The target was an ATP-binding protein from Chloroflexota. Its sequence, which may represent one domain of the protein, was: MPSDLQLLQLKYADALDELSEKRGSSLIVMSGLPGTGKSHLAHQLATSLDYIVIASDSVRKTLVRSPKYNANEHYRVFRACHTYVNELLDRRFGVIFDATNLNSHAINPLRRIANRRKSDFSIIRCVAPEQVIEARLMKRTEGQDDFESDADWQIYKMLKPNQKEIENCDYIVDSSTDTSWLINELKEKLGG

The site lay across several helices and neighboring loops, with a mix of aromatic, polar and positively charged side chains. The starting design was a 63-residue minibinder: DDEDEDDKLHKKMMRALERLLRKKGAKEVDFLIPPDDPSVFFFEVNGKIYYWDPDEGELKEQK

Computed backbone of the complex, before any changes:
């Protein structure tokens, strides 16, 4: 039976074949509550930077046929994410890790991986006005959403108290505004 | 080393959950999902909601 790592290697093989090797690897960690447009921004950045997006939700669906979201499943999924991110940075790819990443306990393991691989490390916190978030999540509840996330308004309310300030956050981005400045900034900083 | 620390934290949480279940006379827990953060867990045991506080290393009842 293939290991979790082998399953992820298979899942992303075609996407990696389309990417160029980077002179230096880089890890961008996305941070944000459901409804902040985090995943949309992650994909825009990936296209612009020639990076691969590793999304915890996508990994879970690959590793677990019928997700239960219990603690052991969470641990398994994120351990697999961290192992695969480490491999991609070792292979000198640019990586965007897409998960809520609400506090230092979520972020610090990723920072340690980047440090170990001598990779650039950036944290991007995605935000939006709460009424915009509510409107976005209500559309998902009504079945009008594009299905990029399984999150909804109830989950947002449960998660919001767990969002903490992130020390050394490199960028805070309001997704209800034009984000082209961030894309251009990162292309200059990380482009080669 | 980083994997060792993650394993220890996970085991500590699982032991705390086992103790809670035993104290409450329950055999299983219903997870109330936030799926996207390895440090944020909510569960319901016998009609009460609990969460894991990784800073204090404790399960706490949500009021």
């Amino acid at each position: 039976m293939p290991s979790d790592l082998q399953l992820l290697q298979l899942k992303y093989a075609d996407a990696l074949d389309e990417l160029s090797e980077k002179r230096g690897s880089s890890l961008i960690v996305m941070s944000g509550l459901p409804g902040t447009g985090k995943s949309h921004l992650a994909h825009q950045l990936a296209t612009s930077l020639d990076y691969i997006v590793i999304a915890s939700d996508s990994v879970r669906k690959t590793l677990v046929r019928s997700p239960k979201y219990n603690a052991n499943e969470h641990y398994r999924v994120f351990r697999a994410c961290h192992t695969y991110v480490n491999e991609l940075l070792d292979r000198r790819f640019g990586v965007i890790f897409d998960a809520t990443n609400l506090n230092s306990h979520a972020i610090n393991p990723l920072r340690r991986i980047a440090n170990r691989r001598k990779s650039d490390f950036s944290i991007i916190r995605c935000v939006a006005p709460e009424q915009v978030i509510e409107a976005r999540l209500m559309k998902r509840t009504e079945g009008q959403d594009d299905f990029e996330s399984d999150a909804d308004w109830q989950i947002y309310k449960m998660l919001k108290p767990n969002q903490k300030e992130i020390e050394n956050c490199d960028y805070i981005v309001d997704s209800s505004t034009d984000t082209s400045w961030l894309i251009n900034e990162l292309k200059e900083k990380l482009g080669g | 080393d980083d994997e060792d620390e993650d394993d220890k934290l996970h085991k500590k949480m699982m032991r705390a959950l086992e103790r809670l279940l035993r104290k409450k006379g329950a055999k299983e827990v219903d997870f109330l999902i936030p799926p996207d953060d390895p440090s944020v867990f909510f569960f319901e045991v016998n009609g009460k909601i609990y969460y894991w506080d990784p800073d204090e290393g404790e399960l706490k009842e949500q009021k």

All structures and binding effects described here were predicted by computation, and none is an experimental finding. Each step changed the binder in the best design so far and was compared with that design.

Step 1 was H10F, in the binder's first helix, where His10 had packed against the target's Ala71 and Tyr75 and hydrogen-bonded to Asn72. Predicted binding was stronger, and the change was carried forward. Phe10 gave up the hydrogen bond but lay against all three residues, suggesting that a nonpolar ring was worth more here than a polar contact.

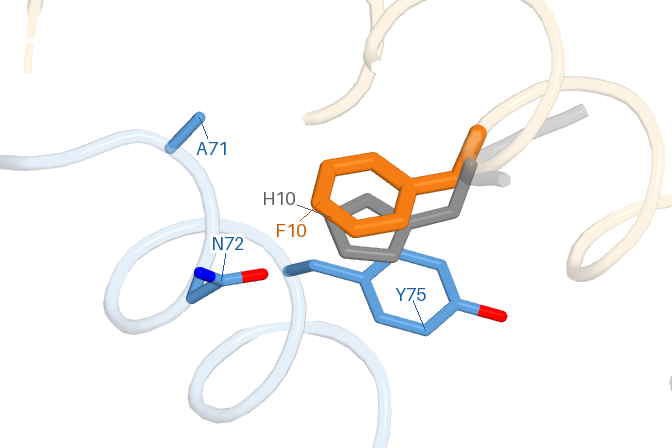
H10F beside the target's Ala71, Asn72 and Tyr75, with the old side chain in gray, the new one in orange and target residues in blue. Throughout, dashed lines are the polar contacts of just the one model drawn; the discussion ignores those that don't recur across predictions.

Step 2, F10I, replaced the ring resting on the target's Ala71, Asn72 and Tyr75. Predicted binding was much weaker, and the binder could not be placed with confidence. Hydrophobicity alone was apparently insufficient: the shorter, branched isoleucine may have lacked the flat face that histidine and phenylalanine both offered.

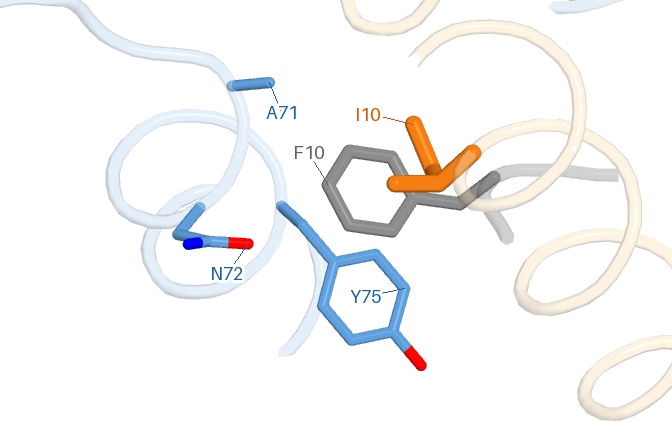
F10I with the target's Ala71, Asn72 and Tyr75.

In step 3, P34A altered a binder loop proline that touched the target's Leu159. Predicted binding was essentially unchanged, so proline stayed. Ala34 only grazed the target's His74 and Leu159, which implied that the proline's contact contributed little.

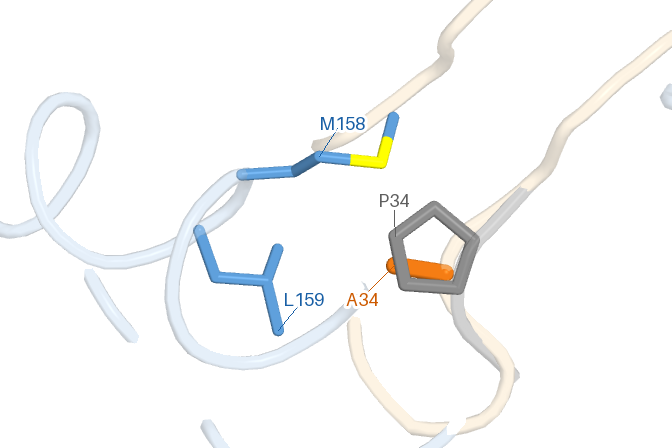
P34A near the target's Met158 and Leu159.

Step 4 introduced P38F further along that loop, where Pro38 had sat against the target's Phe78 and Ala106. This gave weaker predicted binding. Phe38 reached the target's His74, Tyr75 and Phe78, but the binder shifted and its Asp2 lost a salt bridge to the target's Arg112. The larger ring probably could not fit without displacing the binder.

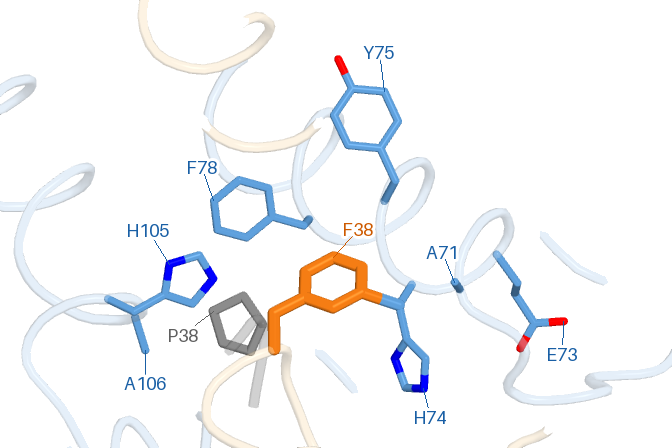
P38F among the target's His74, Tyr75, Phe78 and Ala106.

Step 5 was I33L, at a binder loop residue then in contact with the target's Asn70, Ala71 and His74. Predicted binding stayed about the same, and the change was not kept. Leu33 made no consistent contact, while the binder's Pro35 gained one with the target's Leu159. Packing at position 33 seemed dispensable.

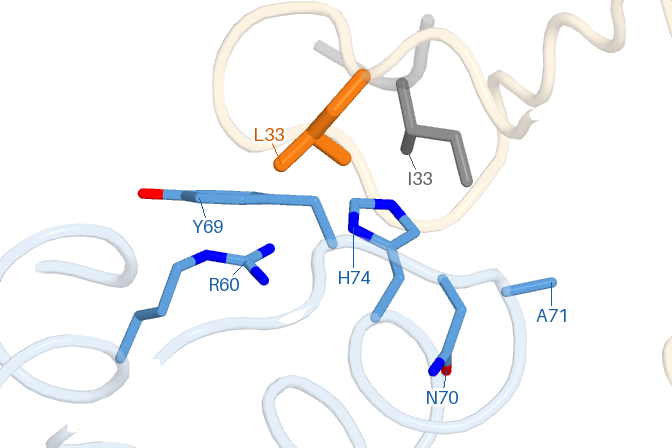
I33L near the target's Tyr69, Asn70, Ala71 and His74.

Step 6 combined D37S+P38Q. The binder's Asp37 had hydrogen-bonded to the target's His74, Thr100 and the backbone of Asn101 and Leu102, while Pro38 touched Phe78 and Ala106. Predicted binding was weaker. Ser37 kept the bonds to Thr100 and Asn101, and Gln38 packed against His74, Phe78 and Ala106, but the binder again moved. Loss of the compact proline was a plausible cause, although the two changes were not separated.

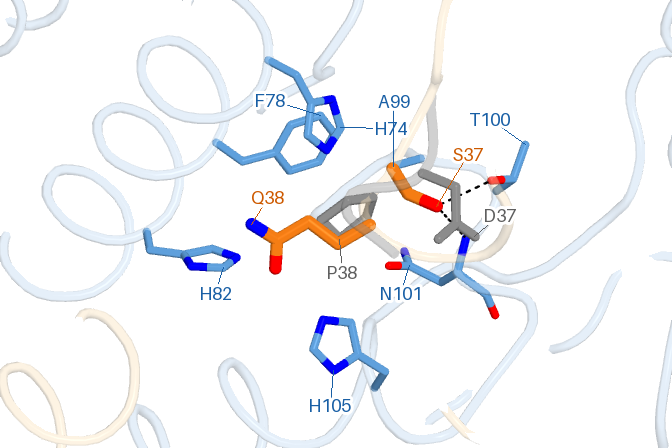
D37S+P38Q with the target's His74, Phe78, Thr100 and Asn101.

Step 7, D7V, removed a binder helix aspartate that hydrogen-bonded to the target's Tyr75 and formed a salt bridge with Arg79. The result was weaker predicted binding. Val7 made only marginal contact with Tyr75. Its side chain could supply neither a charge nor a hydrogen bond, which likely explained the loss.

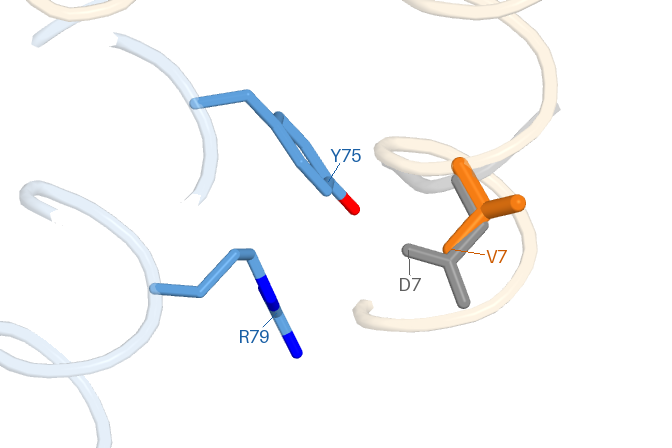
D7V facing the target's Tyr75 and Arg79.

In step 8, I33F replaced the binder isoleucine lying against the target's Asn70, Ala71 and His74. There was no appreciable difference in predicted binding, and isoleucine was retained. Phe33 packed against the target's Tyr69 and Ile155 instead, apparently trading one set of contacts for another of similar value.

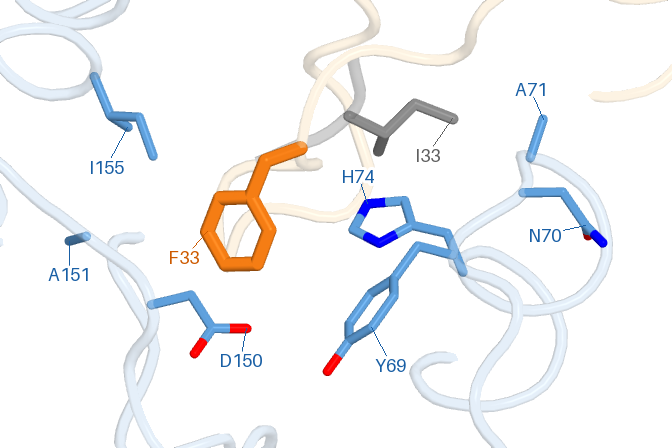
I33F with the target's Tyr69, Asn70, Ala71, His74 and Ile155.

Step 9 was F43Y, in the binder's first strand, where Phe43 touched the target's Ala71. Predicted binding became much weaker, and no reliable binding arrangement emerged. The added hydroxyl may have been hard to accommodate in a tight, nonpolar space, but the contacts did not explain so large an effect.

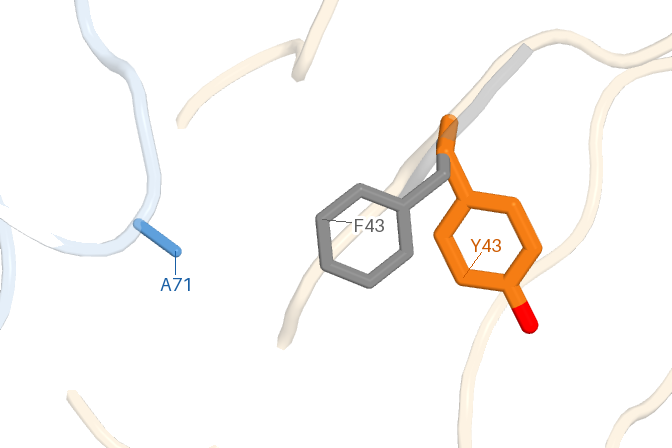
F43Y beside the target's Ala71.

Step 10 paired P38R+F42Y. The binder's Pro38 had rested on the target's Phe78 and Ala106, and its strand residue Phe42 on Met158. Together the changes made predicted binding weaker. Tyr42 added hydrogen bonds to the target's Asn162 and Met158 backbone, but Arg38 merely brushed its surroundings and the binder shifted. Every larger residue tried at position 38 had come with such a shift, pointing to limited room there, though the effect of Tyr42 alone remained unknown.

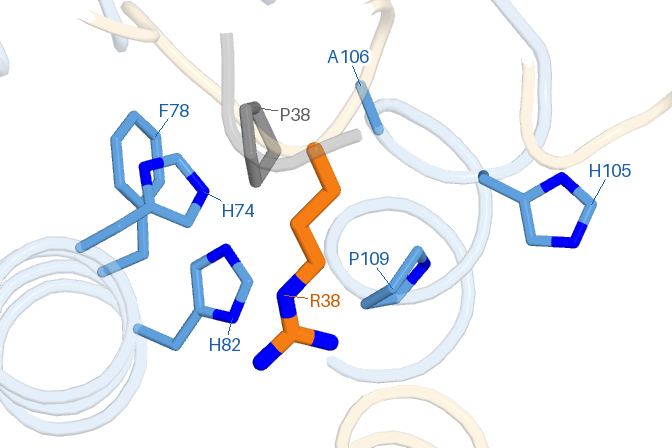
P38R among the target's His74, Phe78, His82, His105, Ala106 and Pro109.

In step 11, P54L+D55E changed two binder loop residues that met the target's His105, Pro54 by packing and Asp55 by a hydrogen bond. Weaker binding was predicted. Leu54 still touched His105, whereas Glu55 had no lasting contact. The longer acid may have been poorly placed for the hydrogen bond, or removing the proline may have loosened the loop.

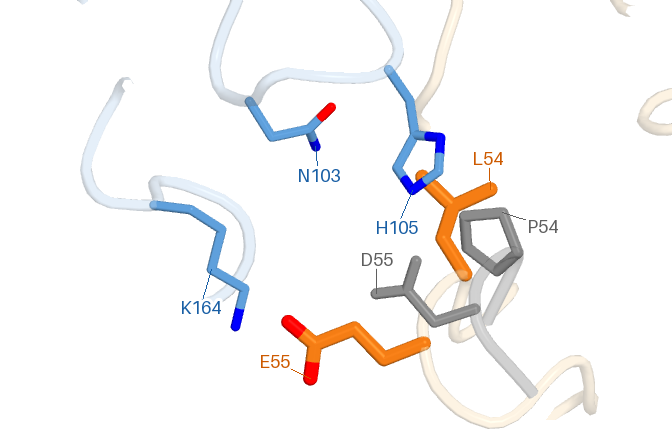
P54L+D55E near the target's Asn103 and His105.

Step 12 was S39P, at a binder loop serine that hydrogen-bonded to the target's Asn103 and lay against His105. Predicted binding was much weaker, with no trustworthy placement of the binder. Proline lacks both the hydroxyl and a backbone NH, and it restricts the backbone, so it may have broken the bond and distorted the loop.

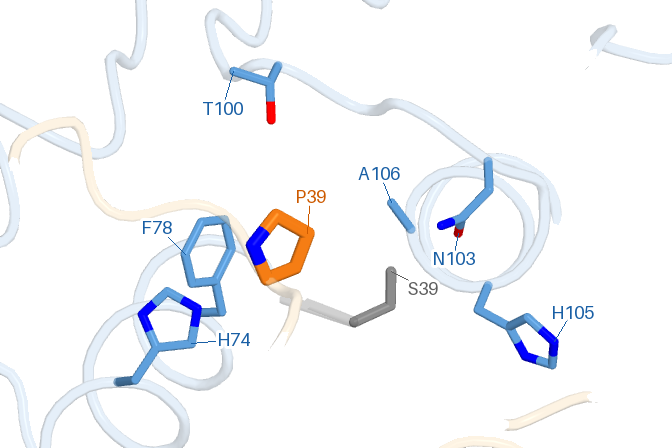
S39P, with the variant laid onto the earlier design's pose, near the target's Asn103, His105 and Ala106.

Step 13, D6F, replaced a binder helix aspartate that formed a salt bridge with the target's Arg112. Predicted binding was stronger, and this became the best design so far. Phe6 packed against the target's Tyr75, Phe78, Arg79, His82 and Pro109, and the binder's Leu9 gained contact with His105. Covering this ring-rich surface probably outweighed the lost salt bridge.

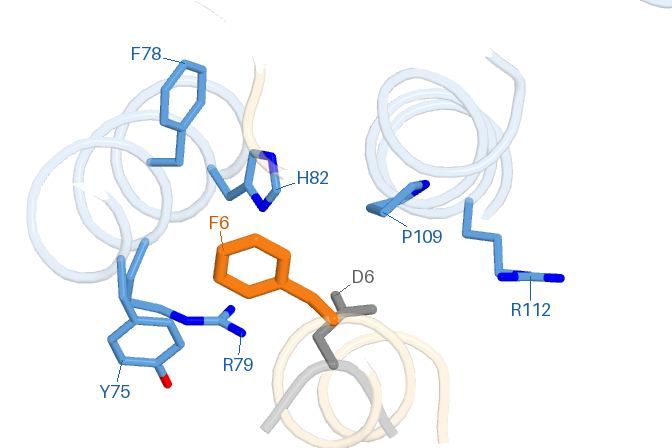
D6F with the target's Tyr75, Phe78, Arg79, His82, Pro109 and Arg112.

Step 14 made the change F31P in the binder's loop, where Phe31 touched the target's Asn70 and Ala71. Predicted binding held roughly level, and phenylalanine stayed. Pro31 met the same residues, suggesting that this contact did not require an aromatic ring.

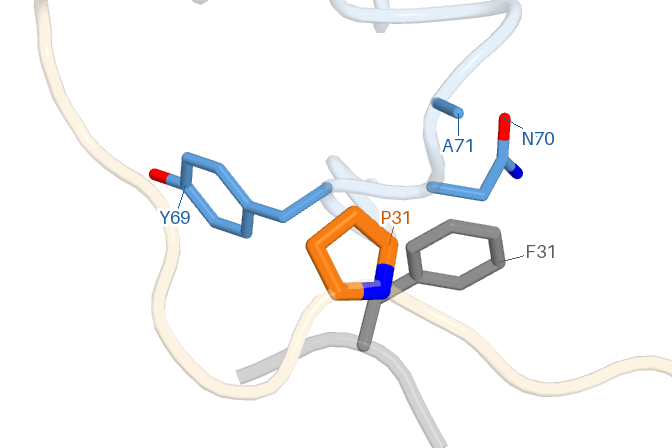
F31P beside the target's Tyr69, Asn70 and Ala71.

Step 15 combined F6Q+D36S. The binder's Phe6 had covered the target patch around Tyr75 and Phe78. Its Asp36 had hydrogen-bonded to the target's Ser56 and Thr100 and packed against Ala99 and Thr100, though it lay near the like charge of Asp57. Predicted binding was weaker. Gln6 touched only Pro109, and Ser36 kept just a backbone hydrogen bond to Thr100. Either loss could have been responsible, and any relief of charge repulsion evidently did not compensate.

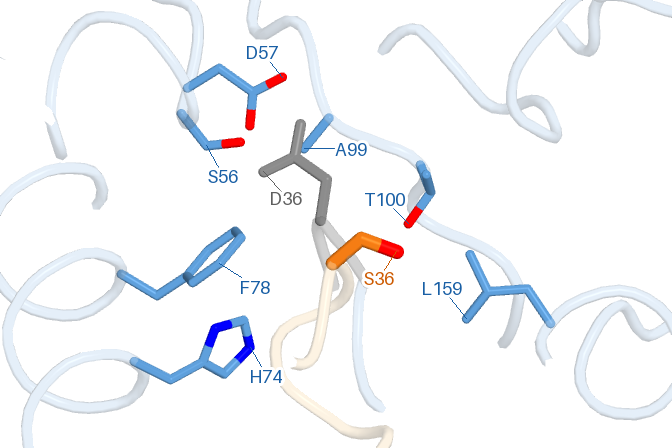
D36S near the target's Ser56, Asp57, Ala99 and Thr100.

Step 16 was D37S+F41Y. The binder's Asp37 had hydrogen-bonded to the target's His74 and the backbone of Asn101 and Leu102, and its strand residue Phe41 had packed against Ala71 and His74. The pair gave stronger predicted binding, and both changes were carried forward. Ser37 hydrogen-bonded to Thr100 and kept its backbone bond to His74, while Tyr41 made the same contacts as before. A small, neutral side chain may have suited position 37, but neither change was tested alone, and D37S had also been part of the weaker pair in step 6.

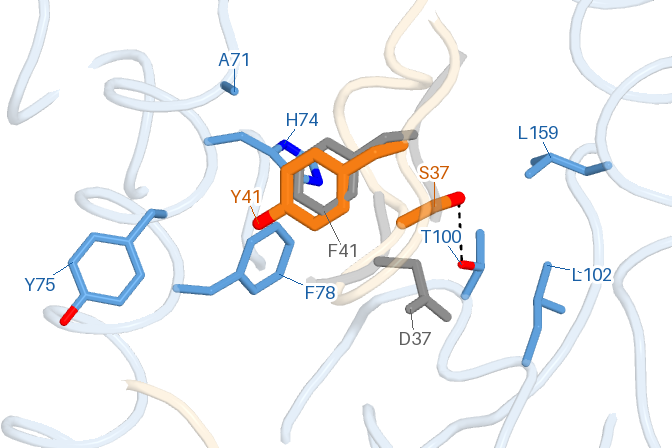
D37S+F41Y with the target's Ala71, His74, Thr100 and Leu102.

In step 17, F6L+Y51L changed the binder's Phe6, which lay against the target's Tyr75, Phe78, Arg79, His82 and Pro109, and Tyr51, a second-strand residue that just reached Asn162. Much weaker binding was predicted. Leu51 packed against Asn162, but Leu6 only skimmed Arg112, and the binder shifted, taking its Phe10 off the target's Ala71 and Asn72. Loss of the ring at position 6 was a likely cause, although Y51L may also have disturbed the binder's fold.

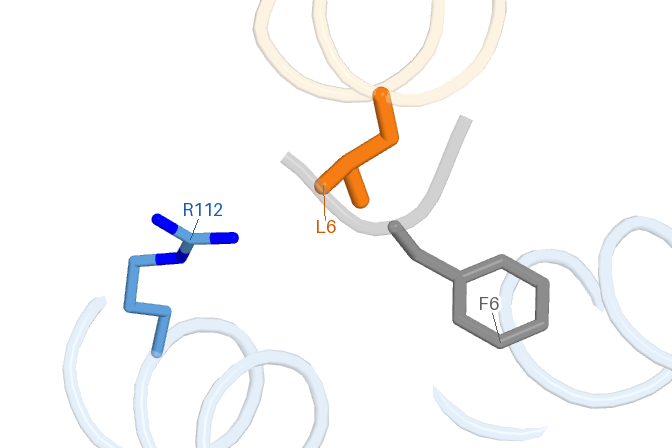
F6L near the target's Arg112, with the old binder laid onto the new pose.

The best design overall came from step 16 and carried D6F+H10F+D37S+F41Y. Its predicted binding was much stronger than that of the starting design, and its interface was modelled with confidence. Its sequence was: DDEDEFDKLFKKMMRALERLLRKKGAKEVDFLIPPDSPSVYFFEVNGKIYYWDPDEGELKEQK

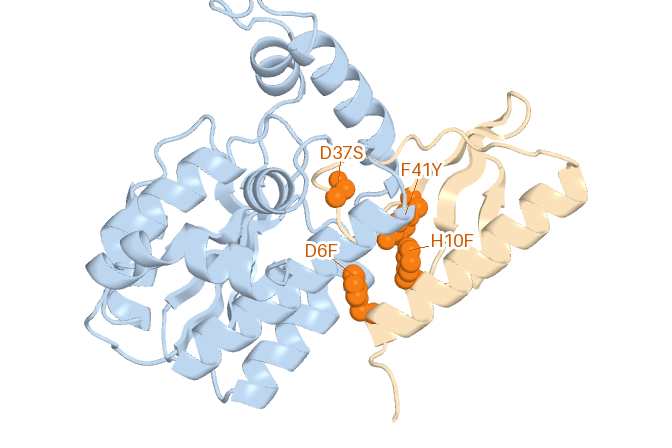
The final complex, with the target in pale blue, the binder in pale orange and side chains that differ from the start as orange spheres.

For this target, the predictions favored aromatic rings on the binder's first helix: Phe6 over the target's Tyr75, Phe78, His82 and Pro109, and Phe10 against Ala71, Asn72 and Tyr75. Between them, they favored an acid at binder position 7, paired with the target's Arg79 and Tyr75.

In the binder's loop, they favored short polar residues around a compact proline. Asp36 and Ser37 bonded to the target's Thr100, Asp36 also paired with its Lys38, Pro38 fitted against its Phe78 and Ala106, and Ser39 met its His105. Aromatic strand residues at binder positions 41 and 42 covered the target's Ala71, His74 and Met158, while the binder's Pro54 and Asp55 engaged His105. The preferences at positions 36, 37, 41, 42, 54 and 55 were less certain because they rested on paired changes.

Binder positions 31, 33 and 34 tolerated the nonpolar changes tried, without predicted gain. The predictions argued against giving up the rings at 6 and 10 or the acid at 7, and against larger side chains at 38, proline at 39 and tyrosine at 43.